# Substitutions in a nanobody against a GntR family regulator

The target is a GntR family transcriptional regulator from Chloroflexota, possibly one domain of it: MRGRSMEAEFDPNQPIYLQIMQRLCSQILRGDYAPGDKLPSLVDAGLQFNVNHNTIARVYMELARQRIVEAKRGEGTFVTEDRSVLEALHHSMRDSLMENIFTEMDRLGYSTEEMNASFQEYIRRKSQTANLPKENHS

The starting nanobody, numbered sequentially along its chain, is: QVQLVESGGGLVQAGGSLRLSCAASGSISGINLMGWYRQAPGKERELVAAILTLSGKTYYADSVKGRFTISRDNAKNTVYLQMNSLKPEDTAVYYCAAFNYAPFLMYWGQGTQVTVSS

Modelled complex:
């Protein structure tokens, strides 16, 4: 099926439902789903991610256990309006990305001062060439 | 790969205090958020408190602000929940949880019972 989305590929070494959870959390944090927004139905999300709707049910159940989403009986599943939860999620994902960068640069032998200088230079170049919009991060 | 063991639950009178502990072992270097959730019978699990392992920034449910304090001992890989001014509505099973969200990793403890008598 050449016409199927290639963005749905999953790492075979990790459970698929955890990868879908990560993608949904990223969508929430970048604003594709705002606080209080309704998430796609189990069927629609199953089609979107090319997985069985039972996998989506597991994803929604686990996000609800963490209070990232709220199931409303007979109405669907909604992004939480709890700012503390969303802020913790946002900061945790940011810290995860920063730790990955630190770990990889440390393996290459960069000192922390060299890491800082390298990142500042990279950001400077990206801002000049892409004219990137400024985002508010708390 | 990460095991979480809670301790410190028990029976306490209203107005009393308890301190919960959660010891983490295993491949903990991938964990950057730890916290406490609780679930009373017939109710949904709810977040109580969370702490970022790097910065130490804390987050609290409104229902516990000013009464509960989350803290972490990095040397022992242990998270604590100091619960003061306990109320009967704090009665629940308390679960330690540890997360990383990129890549998504999540671990739950087995839970410890807290019962607050009036």
């Amino acid at each position: 099926m050449r016409g199927r989305s290639m963005e749905a590929e999953f790492d075979p070494n990790q459970p698929i439902y955890l990868q879908i959870m990560q993608r949904l959390c990223s969508q929430i944090l970048r604003g594709d789903y705002a606080p209080g927004d309704k998430l796609p139905s189990l069927v629609d999300a199953g089609l979107q991610f090319n997985v069985n709707h039972n996998t989506i049910a597991r994803v929604y159940m686990e996000l609800a256990r963490q209070r990232i989403v709220e199931a409303k009986r007979g109405e669907g599943t909604f992004v939480t309006e709890d700012r503390s939860v969303l802020e913790a999620l946002h900061h945790s994902m940011r810290d995860s990305l920063m730790e990955n960068i630190f770990t990889e640069m440390d393996r290459l032998g960069y000192s922390t001062e060299e890491m800082n200088a390298s990142f500042q230079e990279y950001i400077r170049r990206k801002s000049q060439t892409a004219n990137l919009p400024k985002e508010n991060h708390s | 790969q990460v095991q979480l063991v809670e301790s410190g639950g028990g029976l306490v009178q209203a107005g009393g205090s308890l301190r919960l502990s959660c010891a983490a072992s295993g491949s903990i270097s991938g964990i950057n958020l730890m916290g406490w959730y609780r679930q009373a019978p017939g109710k949904e699990r709810e977040l109580v408190a969370a702490i970022l392992t790097l910065s130490g920034k804390t987050y609290y449910a409104d229902s516990v602000k000013g009464r509960f304090t989350i803290s972490r001992d990095n040397a022992k890989n242990t998270v604590y929940l100091q619960m003061n001014s306990l109320k009967p509505e704090d009665t629940a099973v308390y679960y330690c949880a540890a997360f990383n969200y990129a890549p998504f990793l999540m671990y739950w403890g087995q839970g410890t019972q807290v019962t607050v008598s009036s």

Nothing here was measured, and every structure and outcome is a computational prediction.

## Y101K

Tyr101, in the binder's CDR3, hydrogen-bonds to target Gln66 and packs against Leu89, Ser92 and Met93. The Y101K variant is predicted to bind far more weakly than the starting design, our current lead. No reliable pose emerges, perhaps because a flexible, charged lysine suits this partly hydrophobic patch poorly.

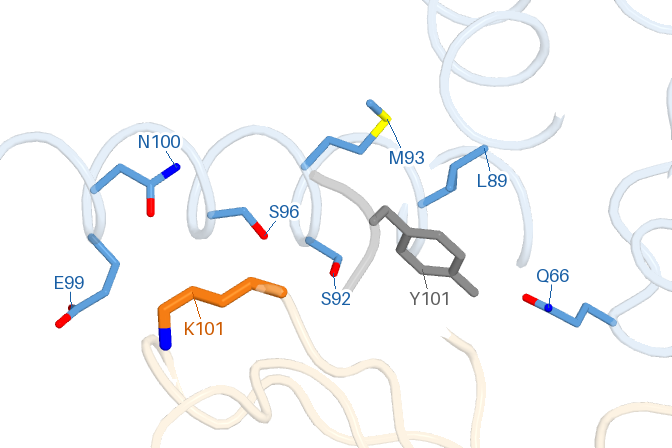
Y101K overlaid on the earlier pose near target Gln66, Leu89 and Met93, with the old side chain gray, the new one orange and target residues blue. Only one of the repeated predictions is pictured each time, with dashes for its possible hydrogen bonds; the text follows the consensus of the predictions, so the two can differ.

## Y101V

Valine now replaces the same tyrosine. In the model, this looks like a large step backward, with no dependable placement. Valine is hydrophobic, but probably too short to fill the site, and its side chain cannot hydrogen-bond to target Gln66.

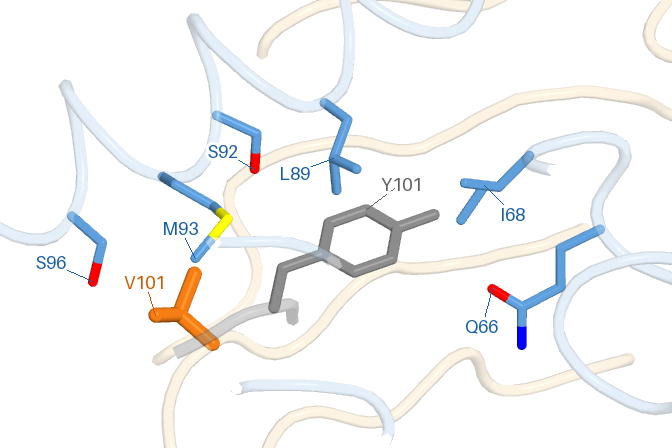
Y101V near target Gln66, Leu89 and Met93.

## L33V

Leu33, in CDR1, rests against target Ala88 and Ser92. After L33V, the binder is expected to lose much of its affinity. Its pose becomes uncertain, suggesting that these small target residues need leucine's longer reach.

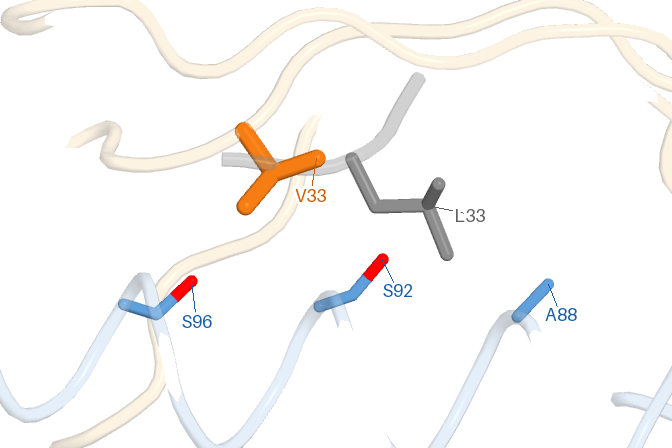
L33V near target Ala88 and Ser92.

## Y101K + A102G

The lysine substitution is paired with glycine at Ala102, which only grazes target Gln22, Ser96 and Asn100. This variant is predicted to bind far worse, without a settled pose. Y101K did that alone, so we learn only that glycine does not rescue it.

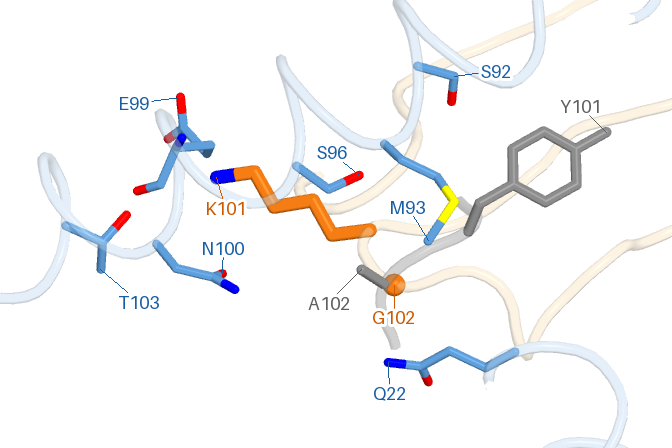
Y101K + A102G overlaid on the earlier pose near target Gln22, Met93 and Ser96.

## Y59R

Tyr59, in CDR2, lies against target Glu87 and Ala88 and hydrogen-bonds to His91. Computed binding for Y59R falls far below the current lead's, and no trustworthy pose results. Arginine could in principle pair with Glu87, but apparently that cannot replace the aromatic ring.

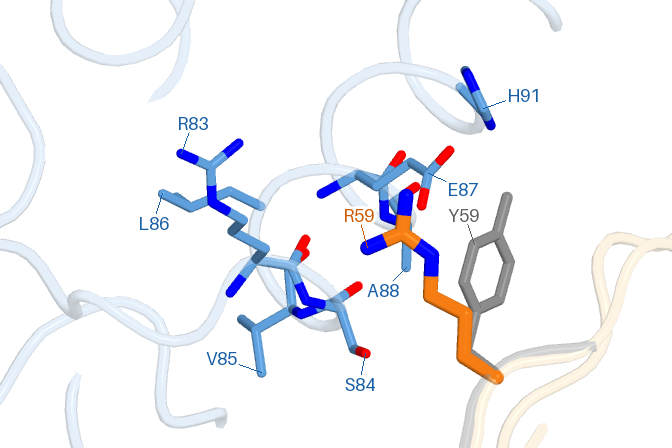
Y59R overlaid on the earlier pose near target Glu87, Ala88 and His91.

## M106E

Met106, in CDR3, packs against target Met21 and Glu62. The M106E variant is a stronger binder in the prediction and becomes the current lead.

Glu106 hydrogen-bonds to target Gln66, although it sits near the like-charged Glu62. Binder Asn32 trades its contacts with target Ser92 for packing on Ser96, which also gains contacts with binder Tyr101 and Ala102. These additions may outweigh the repulsion.

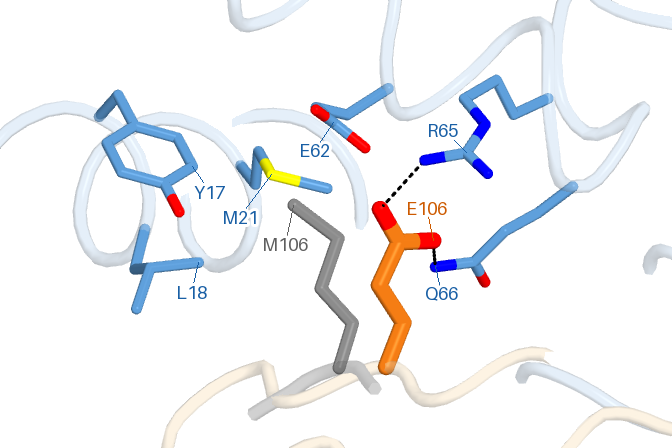
M106E near target Met21, Glu62 and Gln66.

## P103L

Pro103, in CDR3, lightly brushes target Gln14 and Gln22. As modelled, P103L looks like a major setback, and the binder has no convincing pose. So little contact cannot explain this, though a branched hydrophobic side chain may sit badly in these polar surroundings.

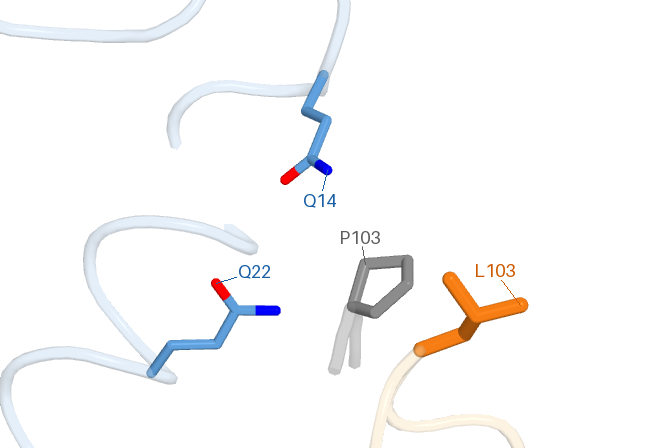
P103L near target Gln14 and Gln22.

## A102Y + E106N

Binder Ala102 now packs against target Ser96 and Leu97, with a backbone hydrogen bond to target Asn100, while Glu106 bonds to Gln66. After A102Y + E106N, predicted affinity drops steeply and the pose is unresolved. Tyrosine may be too bulky for alanine's place, but the two effects cannot be separated.

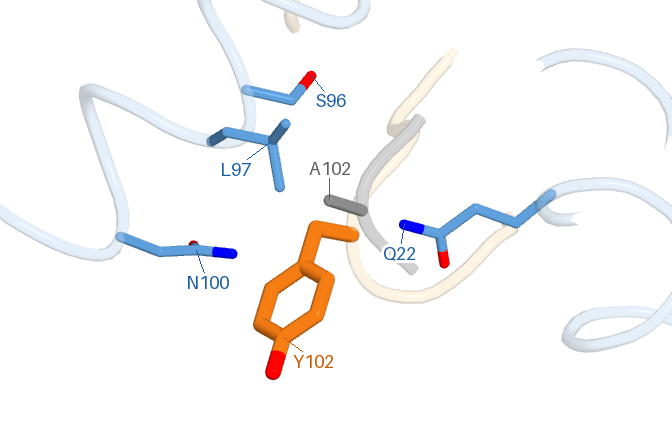
A102Y overlaid on the earlier pose near target Ser96, Leu97 and Asn100.

## L105S + E106S

Leu105, in CDR3, scarcely reaches target Leu18, and Glu106 still lies beside target Glu62. This variant is predicted to bind the target far better, so it becomes the current lead.

Ser105 makes no lasting contact, while Ser106 hydrogen-bonds to Glu62. Replacing repulsion with a hydrogen bond is a plausible explanation, although neither substitution is tested alone.

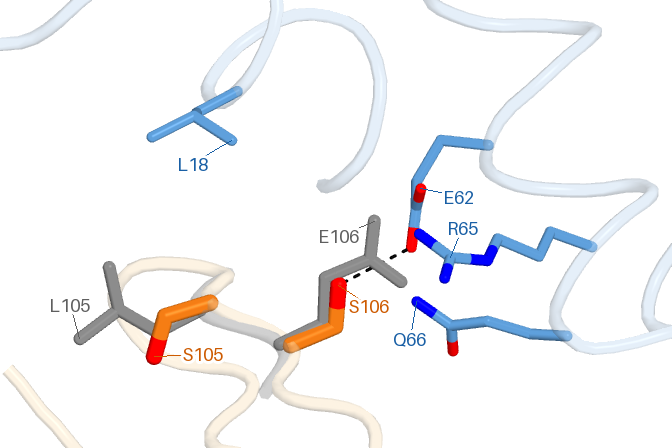
L105S + E106S near target Leu18, Glu62 and Gln66.

## F104M

Phe104, in CDR3, nestles among target Leu18, Met21, Gln22, Cys25 and Met93. Computed binding for F104M is about equal to that of the current lead, which stays. Methionine keeps the first three contacts, suggesting that a sizeable hydrophobic side chain suffices without a ring.

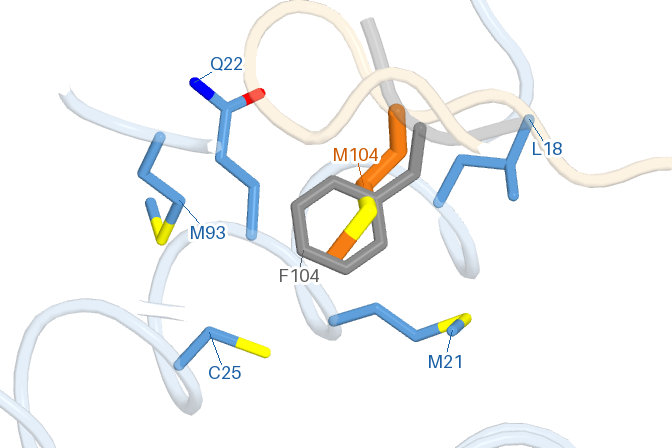
F104M near target Leu18, Met21, Gln22, Cys25 and Met93.

## F99M + Y101F

Phe99, in CDR3, packs against target Gln66, the hydrogen-bond partner of Tyr101's hydroxyl. The F99M + Y101F variant is predicted to be a much weaker binder than the current lead.

Both new residues keep their packing, but position 101 loses its hydrogen bonds to Gln66 and, through the backbone, Ser96. Binder Ala102 and Phe104 also shed a contact each. The missing hydroxyl is a likely cause, though Met99 may contribute.

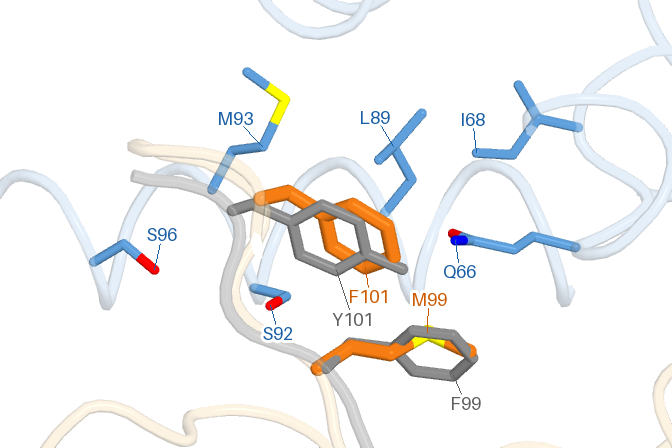
F99M + Y101F near target Gln66, Leu89 and Met93.

## G30R + S105L

Neither Gly30, in CDR1, nor Ser105 has a persistent contact with the target. In the model, G30R + S105L looks like a wash, and the current lead stays.

Arg30 packs against target Thr103 but approaches the positively charged Arg107, while Leu105 just grazes Leu18. Small gains and costs may cancel.

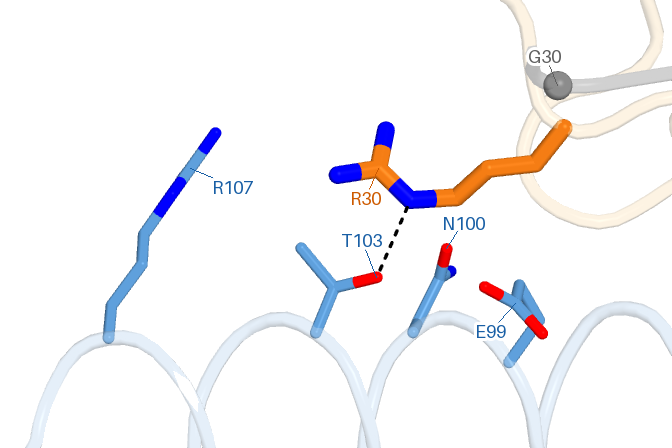
G30R near target Thr103 and Arg107.

## G30S + S105L

The same two noncontacting positions now receive serine and leucine. After G30S + S105L, the binder is expected to show a loss in affinity.

Ser30 makes no stable contact, and Leu105 only brushes target Gln66. The pose shifts: binder Asn32 leaves target Ser96, Leu33 moves from Ser92 to Ser84 and Val85, and binder Glu44 nears the like-charged target Glu70. The new side chains' contacts do not explain this movement.

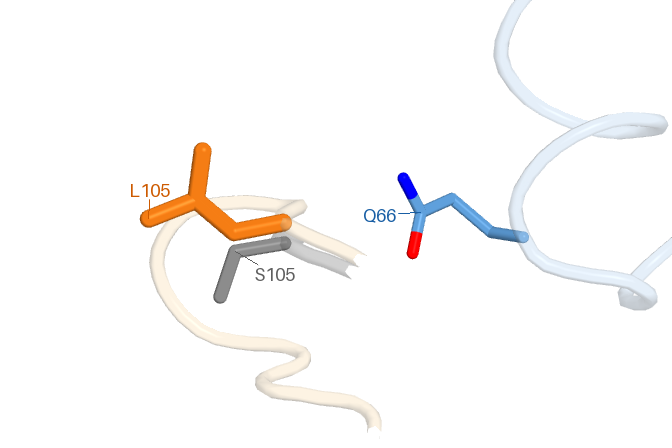
S105L near target Gln66, with the old binder overlaid on the new pose.

## Y59R in the current lead

Arginine again replaces Tyr59, which here packs against target Glu87, Ala88 and His91 and hydrogen-bonds to His91. This variant is predicted to bind far worse.

The binder shifts, leaving Arg59 against the like-charged target Arg67, while binder Asn32 loses Ser96 and Leu33 loses Ser92. With the earlier Y59R result, this suggests that the tyrosine helps hold the binder in position.

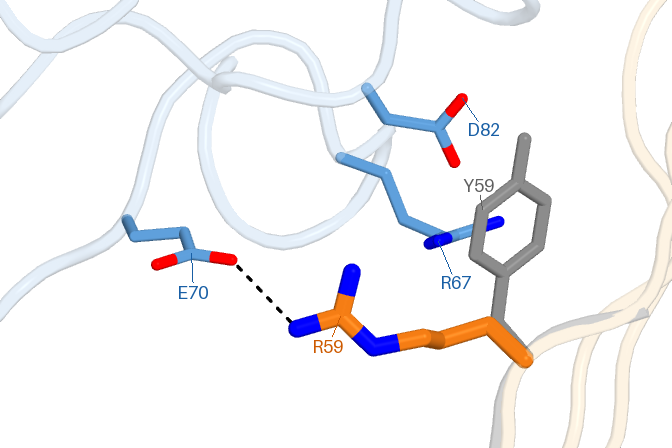
Y59R near target Arg67, Glu70 and Asp82, with the old binder overlaid on the new pose.

## F99W

Tryptophan replaces Phe99, which leans on target Gln66. Computed binding for F99W is worse than for the current lead.

Trp99 hardly meets Gln66, and framework Tyr37 loses its hydrogen bond to that residue's backbone and its packing on Arg67. Binder Asn32 moves back toward target Ser92. The larger ring probably disturbs the fit around Gln66.

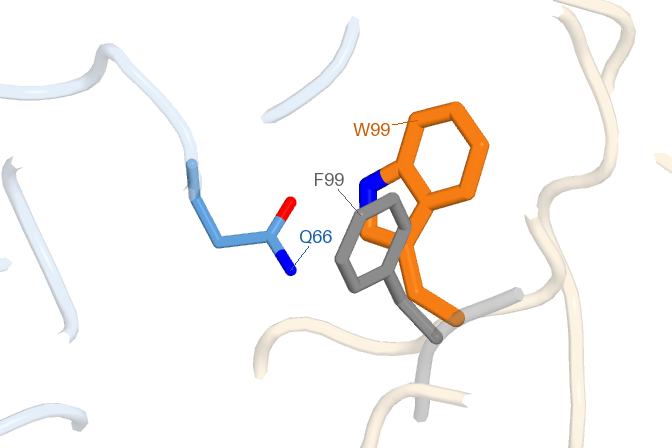
F99W near target Gln66.

## Y101M

Methionine replaces Tyr101, which hydrogen-bonds to target Gln66 and Ser96 and packs against Leu89, Ser92 and Met93. The Y101M variant is predicted to be a far weaker binder.

Met101 retains the packing but neither hydrogen bond, and binder Ala102 stops packing on Ser96. Taken together, the substitutions here suggest that the site needs both tyrosine's bulk and its hydroxyl.

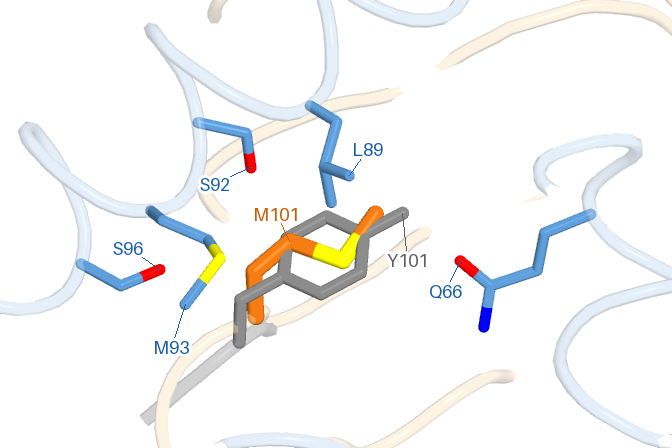
Y101M near target Gln66, Leu89, Met93 and Ser96.

## P103N

Pro103 now only skims target Gln14. As modelled, P103N looks like an improvement and becomes the current lead.

Asn103 itself only brushes Gln14 and Leu18. Elsewhere, binder Ala102 gains a backbone hydrogen bond to target Ser96, Leu54 packs on Asp95 and Asn32 on Ser92. Binder Asn32 and Asn100 lose their hydrogen bonds to Ser96, and Leu33 leaves Ser92. Since leucine fared badly here in an earlier lead, removing proline seems insufficient, and a polar replacement may let the loop settle better.

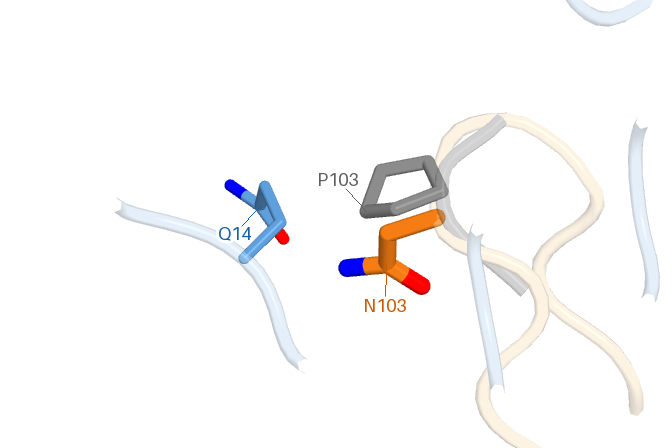
P103N near target Gln14.

## What this target wants from a binder

The best design carries P103N + L105S + M106S relative to the start. It has a confidently modelled interface and is predicted to bind far better than the starting nanobody.

Its sequence is: QVQLVESGGGLVQAGGSLRLSCAASGSISGINLMGWYRQAPGKERELVAAILTLSGKTYYADSVKGRFTISRDNAKNTVYLQMNSLKPEDTAVYYCAAFNYANFSSYWGQGTQVTVSS

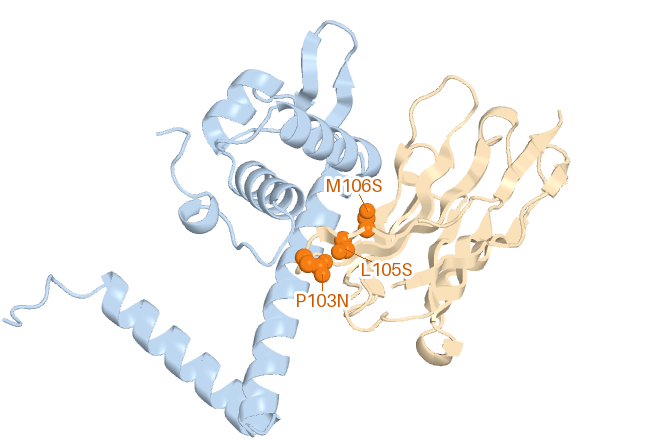
The final complex, with the target pale blue, the binder pale orange and side chains that differ from the start as orange spheres.

The predictions favor keeping binder Tyr101, whose ring covers target Leu89, Ser92 and Met93 while its hydroxyl reaches Gln66. They also favor Tyr59 against target Glu87, Ala88 and His91, Leu33 against Ala88, and Phe99 against Gln66. Position 104 accepts phenylalanine or methionine on the patch around target Leu18 and Met21. Framework Tyr37, Glu44 and Leu47 contact target Gln66, Arg67 and Val85 respectively, but are not varied.

The predicted gains come from polar residues in CDR3: asparagine at 103 and serines at 105 and 106. A small, neutral side chain seems best near target Glu62, although the serines are supported as a pair and Ser106's hydrogen bond is not among the final model's contacts.

The predictions argue against replacing either Tyr59 or Tyr101, shortening Leu33, enlarging Phe99 or placing leucine at 103, and less certainly against a bulky residue at 102.